Mutations in a minibinder against bacterial indoleamine 2,3-dioxygenase

The binder covers a mostly helical surface of a bacterial indoleamine 2,3-dioxygenase, where nonpolar side chains and glycines lie among glutamates, arginines and lysine. All structures and effects on binding described here are computed rather than measured.

Target sequence: MASCWQVTEKQGFLIAPNPVTDPLPFLSNTERSAVTEIMDVASSLSQLVADGRCREACLALPIPNFSGSDVILDERAAERLHQAYAFLSNGYLWQPGAEPTRQLPRTLAIPFVQLSARVKRPPTLSYTNTQLTNWRRLDPAGEISVENIKAVQMFQSLPDEEWFWVLHIVIEARGAPAVIAGTRLVQAAKMNDIDQIEIQLEIIRCGLETIIELAGRMEEGCRPEVYYETLRPYLFAHPDGVVFDGVEAFGGKPQTFLGQTGAQSALIPAICTSLGLRHARSELTTYLEAVRAYMPEPHRQFVAGLEGQVVRDCVSSTVSQNPVRTLYNSCVEKVVEFRRLHLGLAANYIASRMDNPRGTGGTDFMRWLKHMTRETTEQML

Starting binder, 63 residues: MDVKDLTEEDKEWLLEIQFDIFEMMVDWIRRTSKNEDEFFRKLRKLYRIFRRSIERFYRNVLR

Folding the sequences together gives this model.
Amino acid sequence: MASCWQVTEKQGFLIAPNPVTDPLPFLSNTERSAVTEIMDVASSLSQLVADGRCREACLALPIPNFSGSDVILDERAAERLHQAYAFLSNGYLWQPGAEPTRQLPRTLAIPFVQLSARVKRPPTLSYTNTQLTNWRRLDPAGEISVENIKAVQMFQSLPDEEWFWVLHIVIEARGAPAVIAGTRLVQAAKMNDIDQIEIQLEIIRCGLETIIELAGRMEEGCRPEVYYETLRPYLFAHPDGVVFDGVEAFGGKPQTFLGQTGAQSALIPAICTSLGLRHARSELTTYLEAVRAYMPEPHRQFVAGLEGQVVRDCVSSTVSQNPVRTLYNSCVEKVVEFRRLHLGLAANYIASRMDNPRGTGGTDFMRWLKHMTRETTEQML
Amino acid sequence: MDVKDLTEEDKEWLLEIQFDIFEMMVDWIRRTSKNEDEFFRKLRKLYRIFRRSIERFYRNVLR
């Protein structure tokens, strides 16, 4: 059976063929009652947050045992459960109207850690929970588009939050041809097949153009001030760590994780790696390597396996006026354009509230993106 | 790290990016609109969004 994390031309890094939204059919009988209660609370999360009752509801949950290999019979169901606990955990930690807490109660901590071992990712909210698995089709036969996709899990019932999730999901789907073209580009370069290299580079260029245009639509549905004040707090990491109550392996010691970020997507890394683009070692590249642990394992392996240097070697060996060199450079230009766009969006979405006492760290991210943009420009052939 | 740590060159570059985004979205609206009425309706909406973006940028980054 193909993995639910198989990278495909239609959906790229999105969970395939669709997320599981109801995990109950895929559970052993012993845990169905407990999971029913958990899913009821997860589906009510935005209302519980609005009513100031998120923490009370989480404390009252049962503690199912997910450590057995036969408890959850489908990997997409495991992902839905991990997503539910990730959202509940950050709703608990960051409950509006209450002081933030670093203490995750045993009703969340124990099952969340067990599920995290199952899905082989850290027990924290990630891009996988918020985007890659966070969608359903309105028309099951329809394509993945902003008109046909809704979010499954939300922190708040604001259209801005849903637009933020959905636009990223659509970008993943529309970027999928470029991701697959990257693998074919590497193969073509190994065979020294210039005609095929040109075909795949054109697909990559067009895919990058589509990604850029979609990303430019962010402010159409997600206002910067609403993002900064209402959504961004749920995405923070606790700098001093979180204590996972009842998790014996942690021994009561705070556990630190990176916050949720779009950098946890494999989309741009895969395309850049297939083109052979690299960056000098720095604090940023160390950080970007660390975020790879927050991807599904097959996606980390997919990116790591792309031998893009062969592409650069092959293209650079052609004469300077060869059309393949011009086309390669146009793909690099699109990566530069995306990085500039990303920096402009970060400036709008972070800078609008930088004088807020709760705001931290945004300017370092922007300086890092500026540096990465310059390095990308310098790699044209 | 804070907005005050940005150089004047950084601020100018970020402002240039705001205009680049606007121009890209105008081009996208031109290519995807069915007719002139739809184009100008979408352009007017885009202009309002862009104006608010520039006003925020001026207040929060340039000032």
């Amino acid at each position: 059976m193909a993995s639910c994390w198989q990278v495909t031309e239609k959906q790229g890094f999105l969970i395939a063929p669709n997320p599981v939204t109801d995990p109950l059919p895929f559970l052993s009988n012993t845990e169905r009652s407990a999971v029913t209660e958990i899913m009821d609370v997860a589906s009510s999360l935005s209302q519980l947050v609005a009513d100031g009752r998120c923490r009370e509801a989480c404390l009252a949950l049962p503690i199912p045992n997910f450590s057995g290999s036969d408890v959850i019979l489908d990997e997409r169901a495991a992902e839905r459960l991990h997503q539910a606990y990730a959202f509940l955990s950050n709703g608990y930690l960051w409950q509006p109207g209450a002081e933030p807490t670093r203490q995750l109660p045993r009703t969340l901590a124990i099952p969340f850690v067990q599920l995290s071992a199952r899905v082989k990712r850290p027990p924290t909210l990630s891009y996988t929970n918020t985007q890659l698995t966070n969608w359903r089709r309105l028309d099951p036969a329809g394509e993945i588009s902003v008109e046909n996709i809704k979010a499954v899990q939300m922190f708040q019932s604001l259209p801005d939050e849903e637009w933020f999730w959905v636009l990223h999901i659509v970008i993943e789907a529309r970027g999928a041809p470029a991701v697959i073209a990257g693998t074919r580009l590497v193969q073509a370069a190994k065979m020294n097949d210039i005609d095929q290299i040109e075909i795949q580079l054109e697909i990559i260029r067009c895919g990058l153009e589509t990604i850029i245009e979609l990303a430019g639509r962010m402010e159409e549905g997600c206002r910067p001030e609403v993002y900064y004040e209402t959504l961004r707090p749920y995405l923070f990491a606790h700098p001093d760590g979180v204590v996972f109550d009842g998790v014996e392996a942690f021994g009561g010691k705070p556990q630190t994780f990176l916050g949720q970020t779009g950098a946890q997507s494999a989309l741009i890394p895969a395309i850049c790696t297939s083109l052979g683009l690299r960056h000098a070692r720095s604090e940023l590249t160390t950080y970007l390597e660390a975020v790879r642990a927050y991807m599904p394992e097959p996606h980390r392996q997919f990116v790591a396996g792309l031998e893009g240097q062969v592409v650069r070697d092959c293209v650079s060996s052609t004469v300077s006026q060869n059309p393949v060199r011009t086309l390669y450079n146009s793909c690099v230009e699109k990566v530069v354009e995306f990085r500039r766009l990303h920096l402009g969006l970060a400036a709008n979405y972070i800078a609008s509230r930088m004088d807020n006492p709760r705001g931290t760290g945004g300017t370092d991210f922007m300086r890092w993106l500026k540096h990465m943009t310059r390095e990308t420009t310098e790699q044209m052939l | 790290m804070d907005v005050k740590d940005l150089t004047e060159e950084d601020k100018e570059w970020l402002l240039e990016i705001q205009f680049d985004i606007f121009e890209m979205m105008v081009d996208w609206i031109r290519r995807t609109s069915k007719n002139e009425d739809e184009f100008f309706r979408k352009l007017r909406k885009l202009y309002r969004i862009f104006r608010r973006s520039i006003e925020r940028f001026y207040r929060n980054v340039l000032r």

In the starting complex, the binder's first helix supplies most of the contacts, joined by its N-terminal loop and second helix. Each design is compared with the parent sequence, meaning the best one up to that point.

The predicted affinity conferred by W13Q/M25S trails that of the parent sequence. In the parent's first helix, Trp13 rests against target Arg340, Leu343 and Lys370, and Met25 covers target Gly216 and Arg217. The design yields no reliable bound structure. The smaller side chains may give up packing, but neither mutation can be blamed individually, and both are discarded.

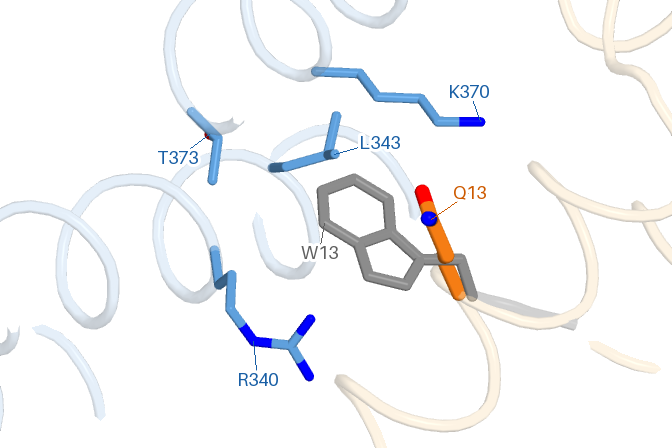
W13Q laid onto the parent's pose near target Arg340, Leu343 and Lys370, with the old side chain gray, the new one orange and target residues blue. The close-ups each come from a single predicted structure, whose polar contacts are dashed; the text counts only contacts that most of the models share.

There is reason to expect that L14V/M24L makes binding neither appreciably stronger nor weaker. In the first helix, Leu14 sits against target Leu343 and Ala347, whereas the shorter Val14 only grazes target Ala347 and Met366. Leu24 preserves methionine's contact with target Ile212. These conservative nonpolar exchanges appear tolerated together, and the parent sequence is retained.

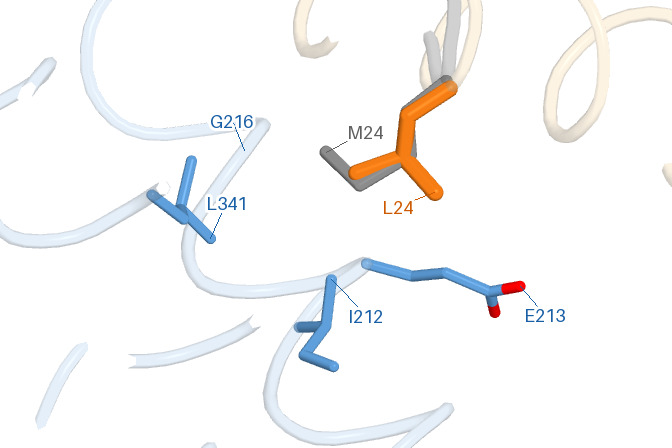
M24L beside target Ile212, Glu213, Gly216 and Leu341.

With L14A, the binder is predicted to hold the target less firmly. No dependable complex emerges, but alanine's methyl group is probably too short to replace leucine against target Leu343 and Ala347. Given the tolerance of valine, the position seems to need some nonpolar bulk. Leu14 stays.

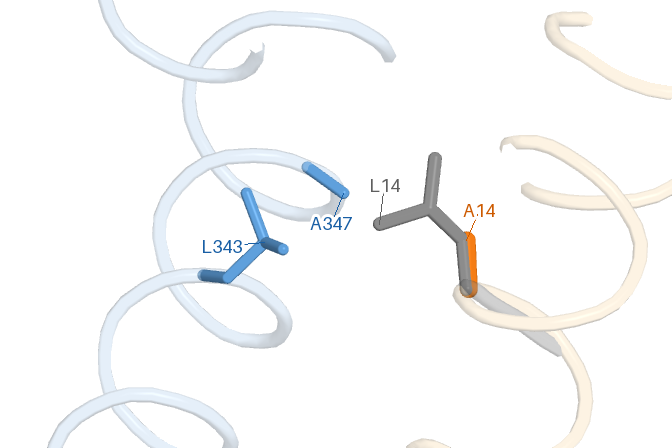
L14A superimposed on the parent's pose, with target Leu343 and Ala347.

The computed affinity conferred by W13E far exceeds that of the parent sequence. Where tryptophan lies against target Arg340, Leu343 and Lys370, Glu13 forms salt bridges with both the arginine and the lysine. A carboxylate plausibly suits this basic patch better than an aromatic ring does. The earlier glutamine lacks that charge, although its pairing with M25S prevents a clean comparison. W13E is carried forward.

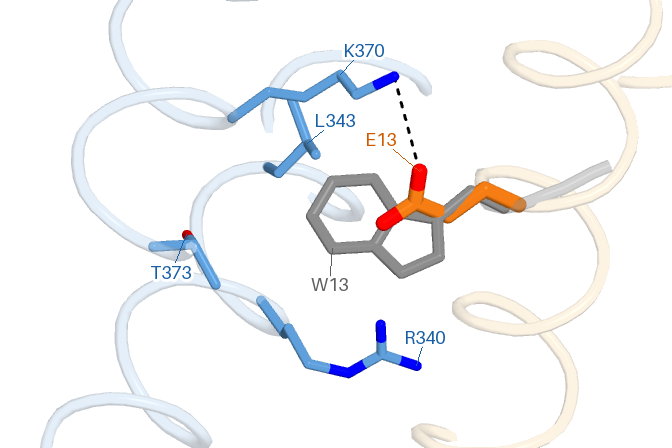
W13E among target Arg340, Leu343, Lys370 and Thr373.

K45E is expected to make binding much weaker. Lys45, in the binder's second helix, only brushes target Glu220, and the mutant cannot be placed on the target with confidence. So slight a contact hardly explains the loss, though a new negative charge near an acidic stretch could cause repulsion. The mutation is dropped.

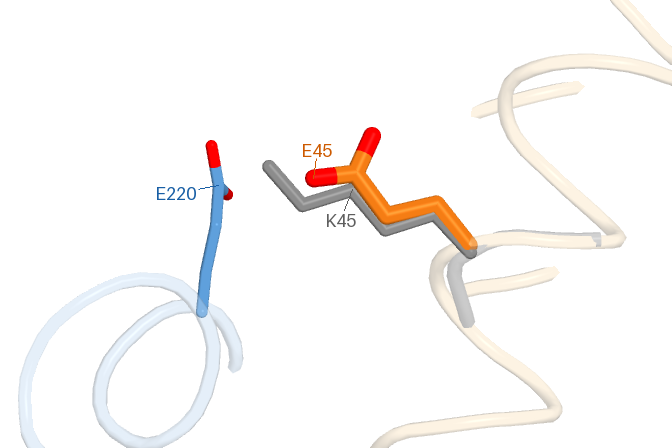
K45E laid onto the parent's pose near target Glu220.

With M1N/W28L, the binder's modelled hold on the target is far looser. In the parent sequence, Met1 of the N-terminal loop touches target Thr363 and Arg367, while Trp28 of the first helix lies across target Glu213 and Arg217. The design has no trustworthy bound arrangement, so disruption at either site could be responsible. Neither mutation is kept.

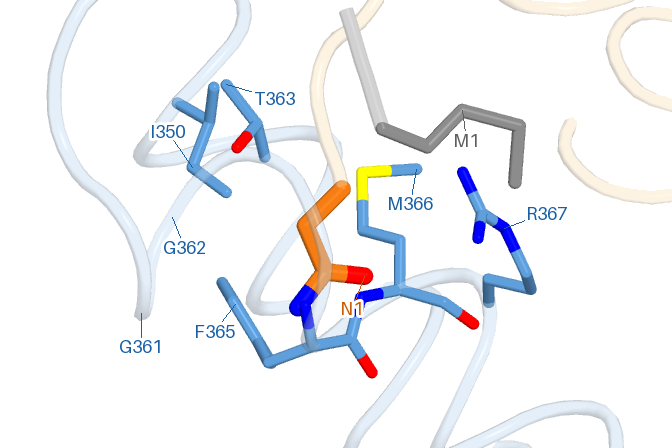
M1N overlaid on the parent's pose, with target residues including Thr363, Met366 and Arg367.

W28R confers a predicted affinity above that of the parent sequence. Arg28 keeps the contacts with target Glu213 and Arg217, despite bringing its positive charge close to the latter. Elsewhere, binder Ile17 gains contact with target Gly344, and binder Met25 with target Glu213. Arginine's long chain may substitute for the ring's packing while nearby glutamates offset the repulsion. W28R joins the parent sequence.

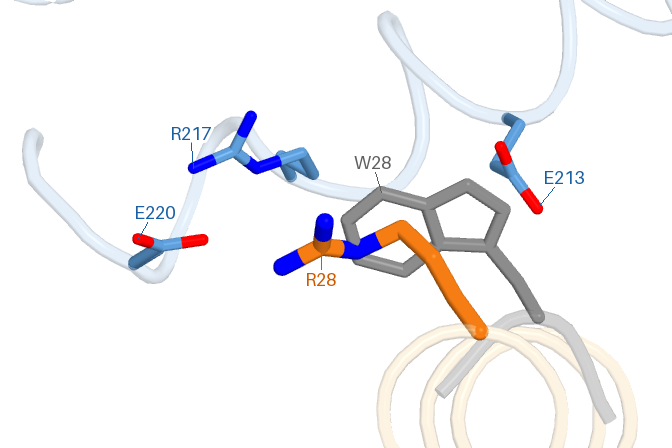
W28R beside target Glu213, Arg217 and Glu220.

There is reason to expect that I29L leaves binding about as strong as before. Neither isoleucine nor leucine at this first-helix position touches the target consistently. Binder Met1 gains a backbone hydrogen bond to target Thr363 without evident benefit, and the mutation is not adopted.

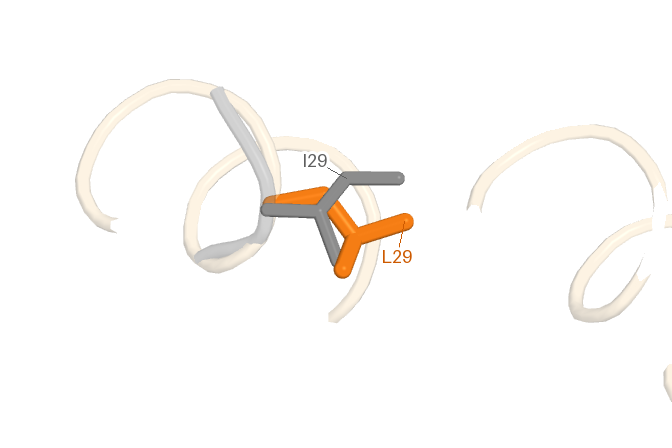
I29L, with no target residue near enough to be drawn.

With M25P, the binder is predicted to grip the target much less firmly. Met25 lies against target Glu213, Gly216 and Arg217, whereas Pro25 scarcely reaches Gly216. Binder Met24 also loses contact with target Glu213, and a new salt bridge from binder Glu16 to target Arg340 does not compensate. Proline lacks a backbone amide hydrogen and probably distorts the first helix as well as removing packing. The parent sequence stands.

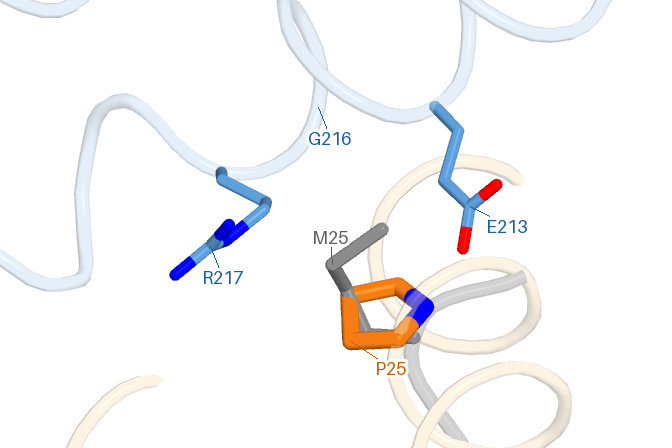
M25P facing target Glu213, Gly216 and Arg217.

The modelled affinity conferred by E12L/M25Q exceeds that of the parent sequence. Gln25 still covers target Gly216 and Arg217 and adds a hydrogen bond to the backbone of target Glu213. Binder Ile21 now touches target Gly216, and target Glu220 gains a salt bridge with binder Arg28 and a contact with binder Ile49. Position 12, also in the first helix, makes no persistent target contact before or after. The contacts point toward glutamine, but its effect is not isolated, and both mutations are carried forward.

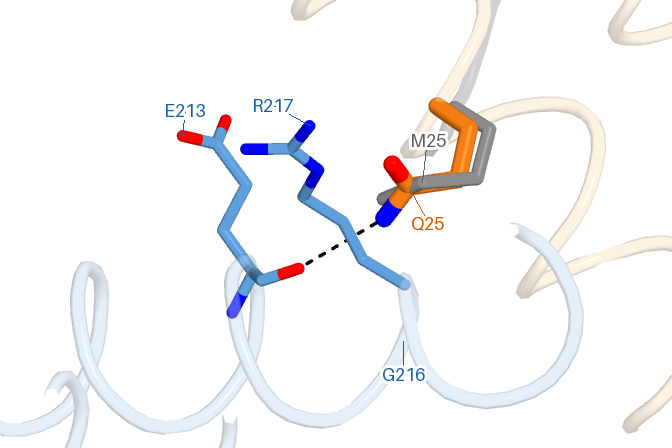
M25Q facing target Glu213, Gly216 and Arg217.

I21T/R28Y is expected to weaken binding greatly. In the first helix, Ile21 touches target Gly216 and Leu341, while the smaller, more polar Thr21 keeps only Leu341. Tyr28 remains against target Glu213 but loses the contact with Arg217 and the salt bridge to Glu220. Binder Ile17 also parts from target Gly344. Lost packing and lost charge pairing may both contribute, and the design is set aside.

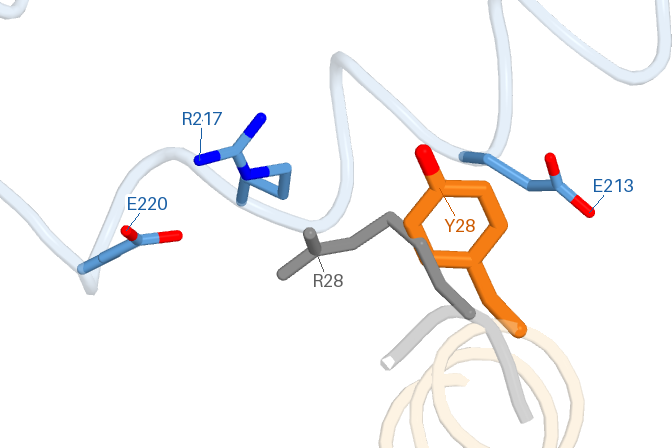
R28Y beside target Glu213, Arg217 and Glu220.

With I54M, the binder is computed to hold the target about as firmly. This second-helix position makes no lasting target contact with either side chain. Elsewhere, binder Met1 gains contact with target Arg367, binder Ile49 leaves target Glu220, and a hydrogen bond to target Asn348 passes from binder Arg56 to Gln18. These shifts appear to balance, and Ile54 is retained.

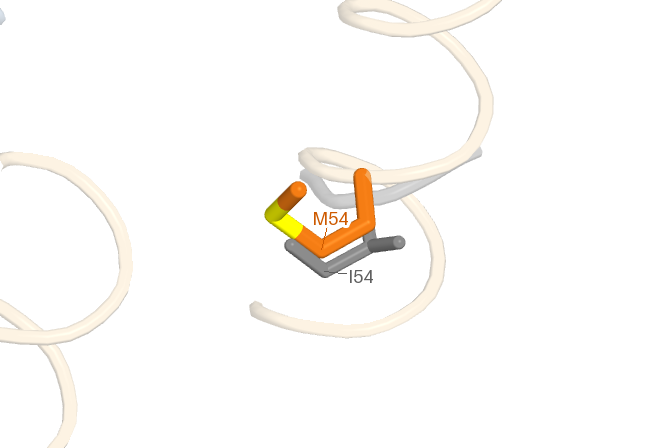
I54M, with no target residue close enough to appear.

The predicted affinity conferred by D20Y/R28A falls below that of the parent sequence. In the first helix, Tyr20 exchanges aspartate's salt bridge with target Arg340 for packing and a hydrogen bond with target Glu337. Ala28 touches only target Glu213, giving up Arg217 and Glu220. Binder Gln18 again replaces Arg56 as the partner of target Asn348. The new contacts probably fail to repay the lost salt bridges, though the two mutations' effects cannot be separated. Neither is kept.

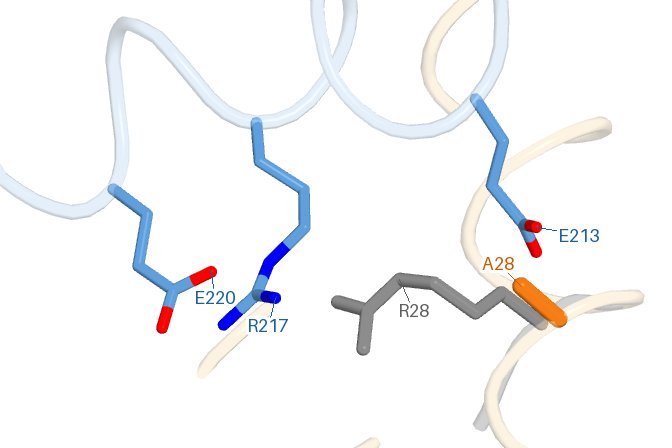
R28A beside target Glu213, Arg217 and Glu220.

The best design overall is E12L/W13E/M25Q/W28R, which has a confidently modelled interface and is predicted to bind far better than the starting binder.

Final sequence: MDVKDLTEEDKLELLEIQFDIFEMQVDRIRRTSKNEDEFFRKLRKLYRIFRRSIERFYRNVLR

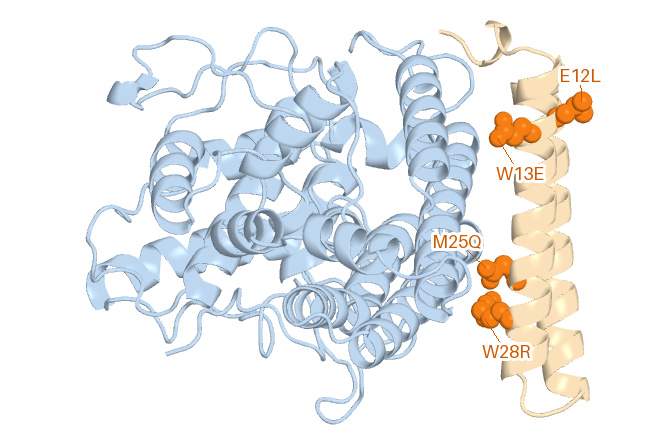
The final complex, with the target pale blue, the binder pale orange and the side chains of E12L/W13E/M25Q/W28R as orange spheres.

For this target, the predictions favor a first helix with a nonpolar face, in which binder Leu14, Ile17, Ile21 and Met24 cover the surface around target Leu343, Gly344, Leu341 and Ile212. They also favor acidic side chains toward target Arg340 and Lys370. Glutamate at binder position 13 gives a large predicted gain by itself, although in the final model the salt bridges to this patch come from binder Asp10 and Asp20. Toward the target's glutamates the predictions favor long basic side chains: binder Arg28 pairs with Glu220, Arg31 with Glu213, and Arg56 with Glu219 and Glu225. Binder position 25 appears to suit a side chain long enough to cover target Gly216 and Arg217, with hydrogen-bonding glutamine faring best in the company of Leu12.

In the binder, the predictions disfavor alanine at position 14, proline at 25 and glutamate at 45. On the less direct evidence of paired mutations, they also argue against shrinking Ile21, placing serine at 25, or giving up the charges of Asp20 and Arg28.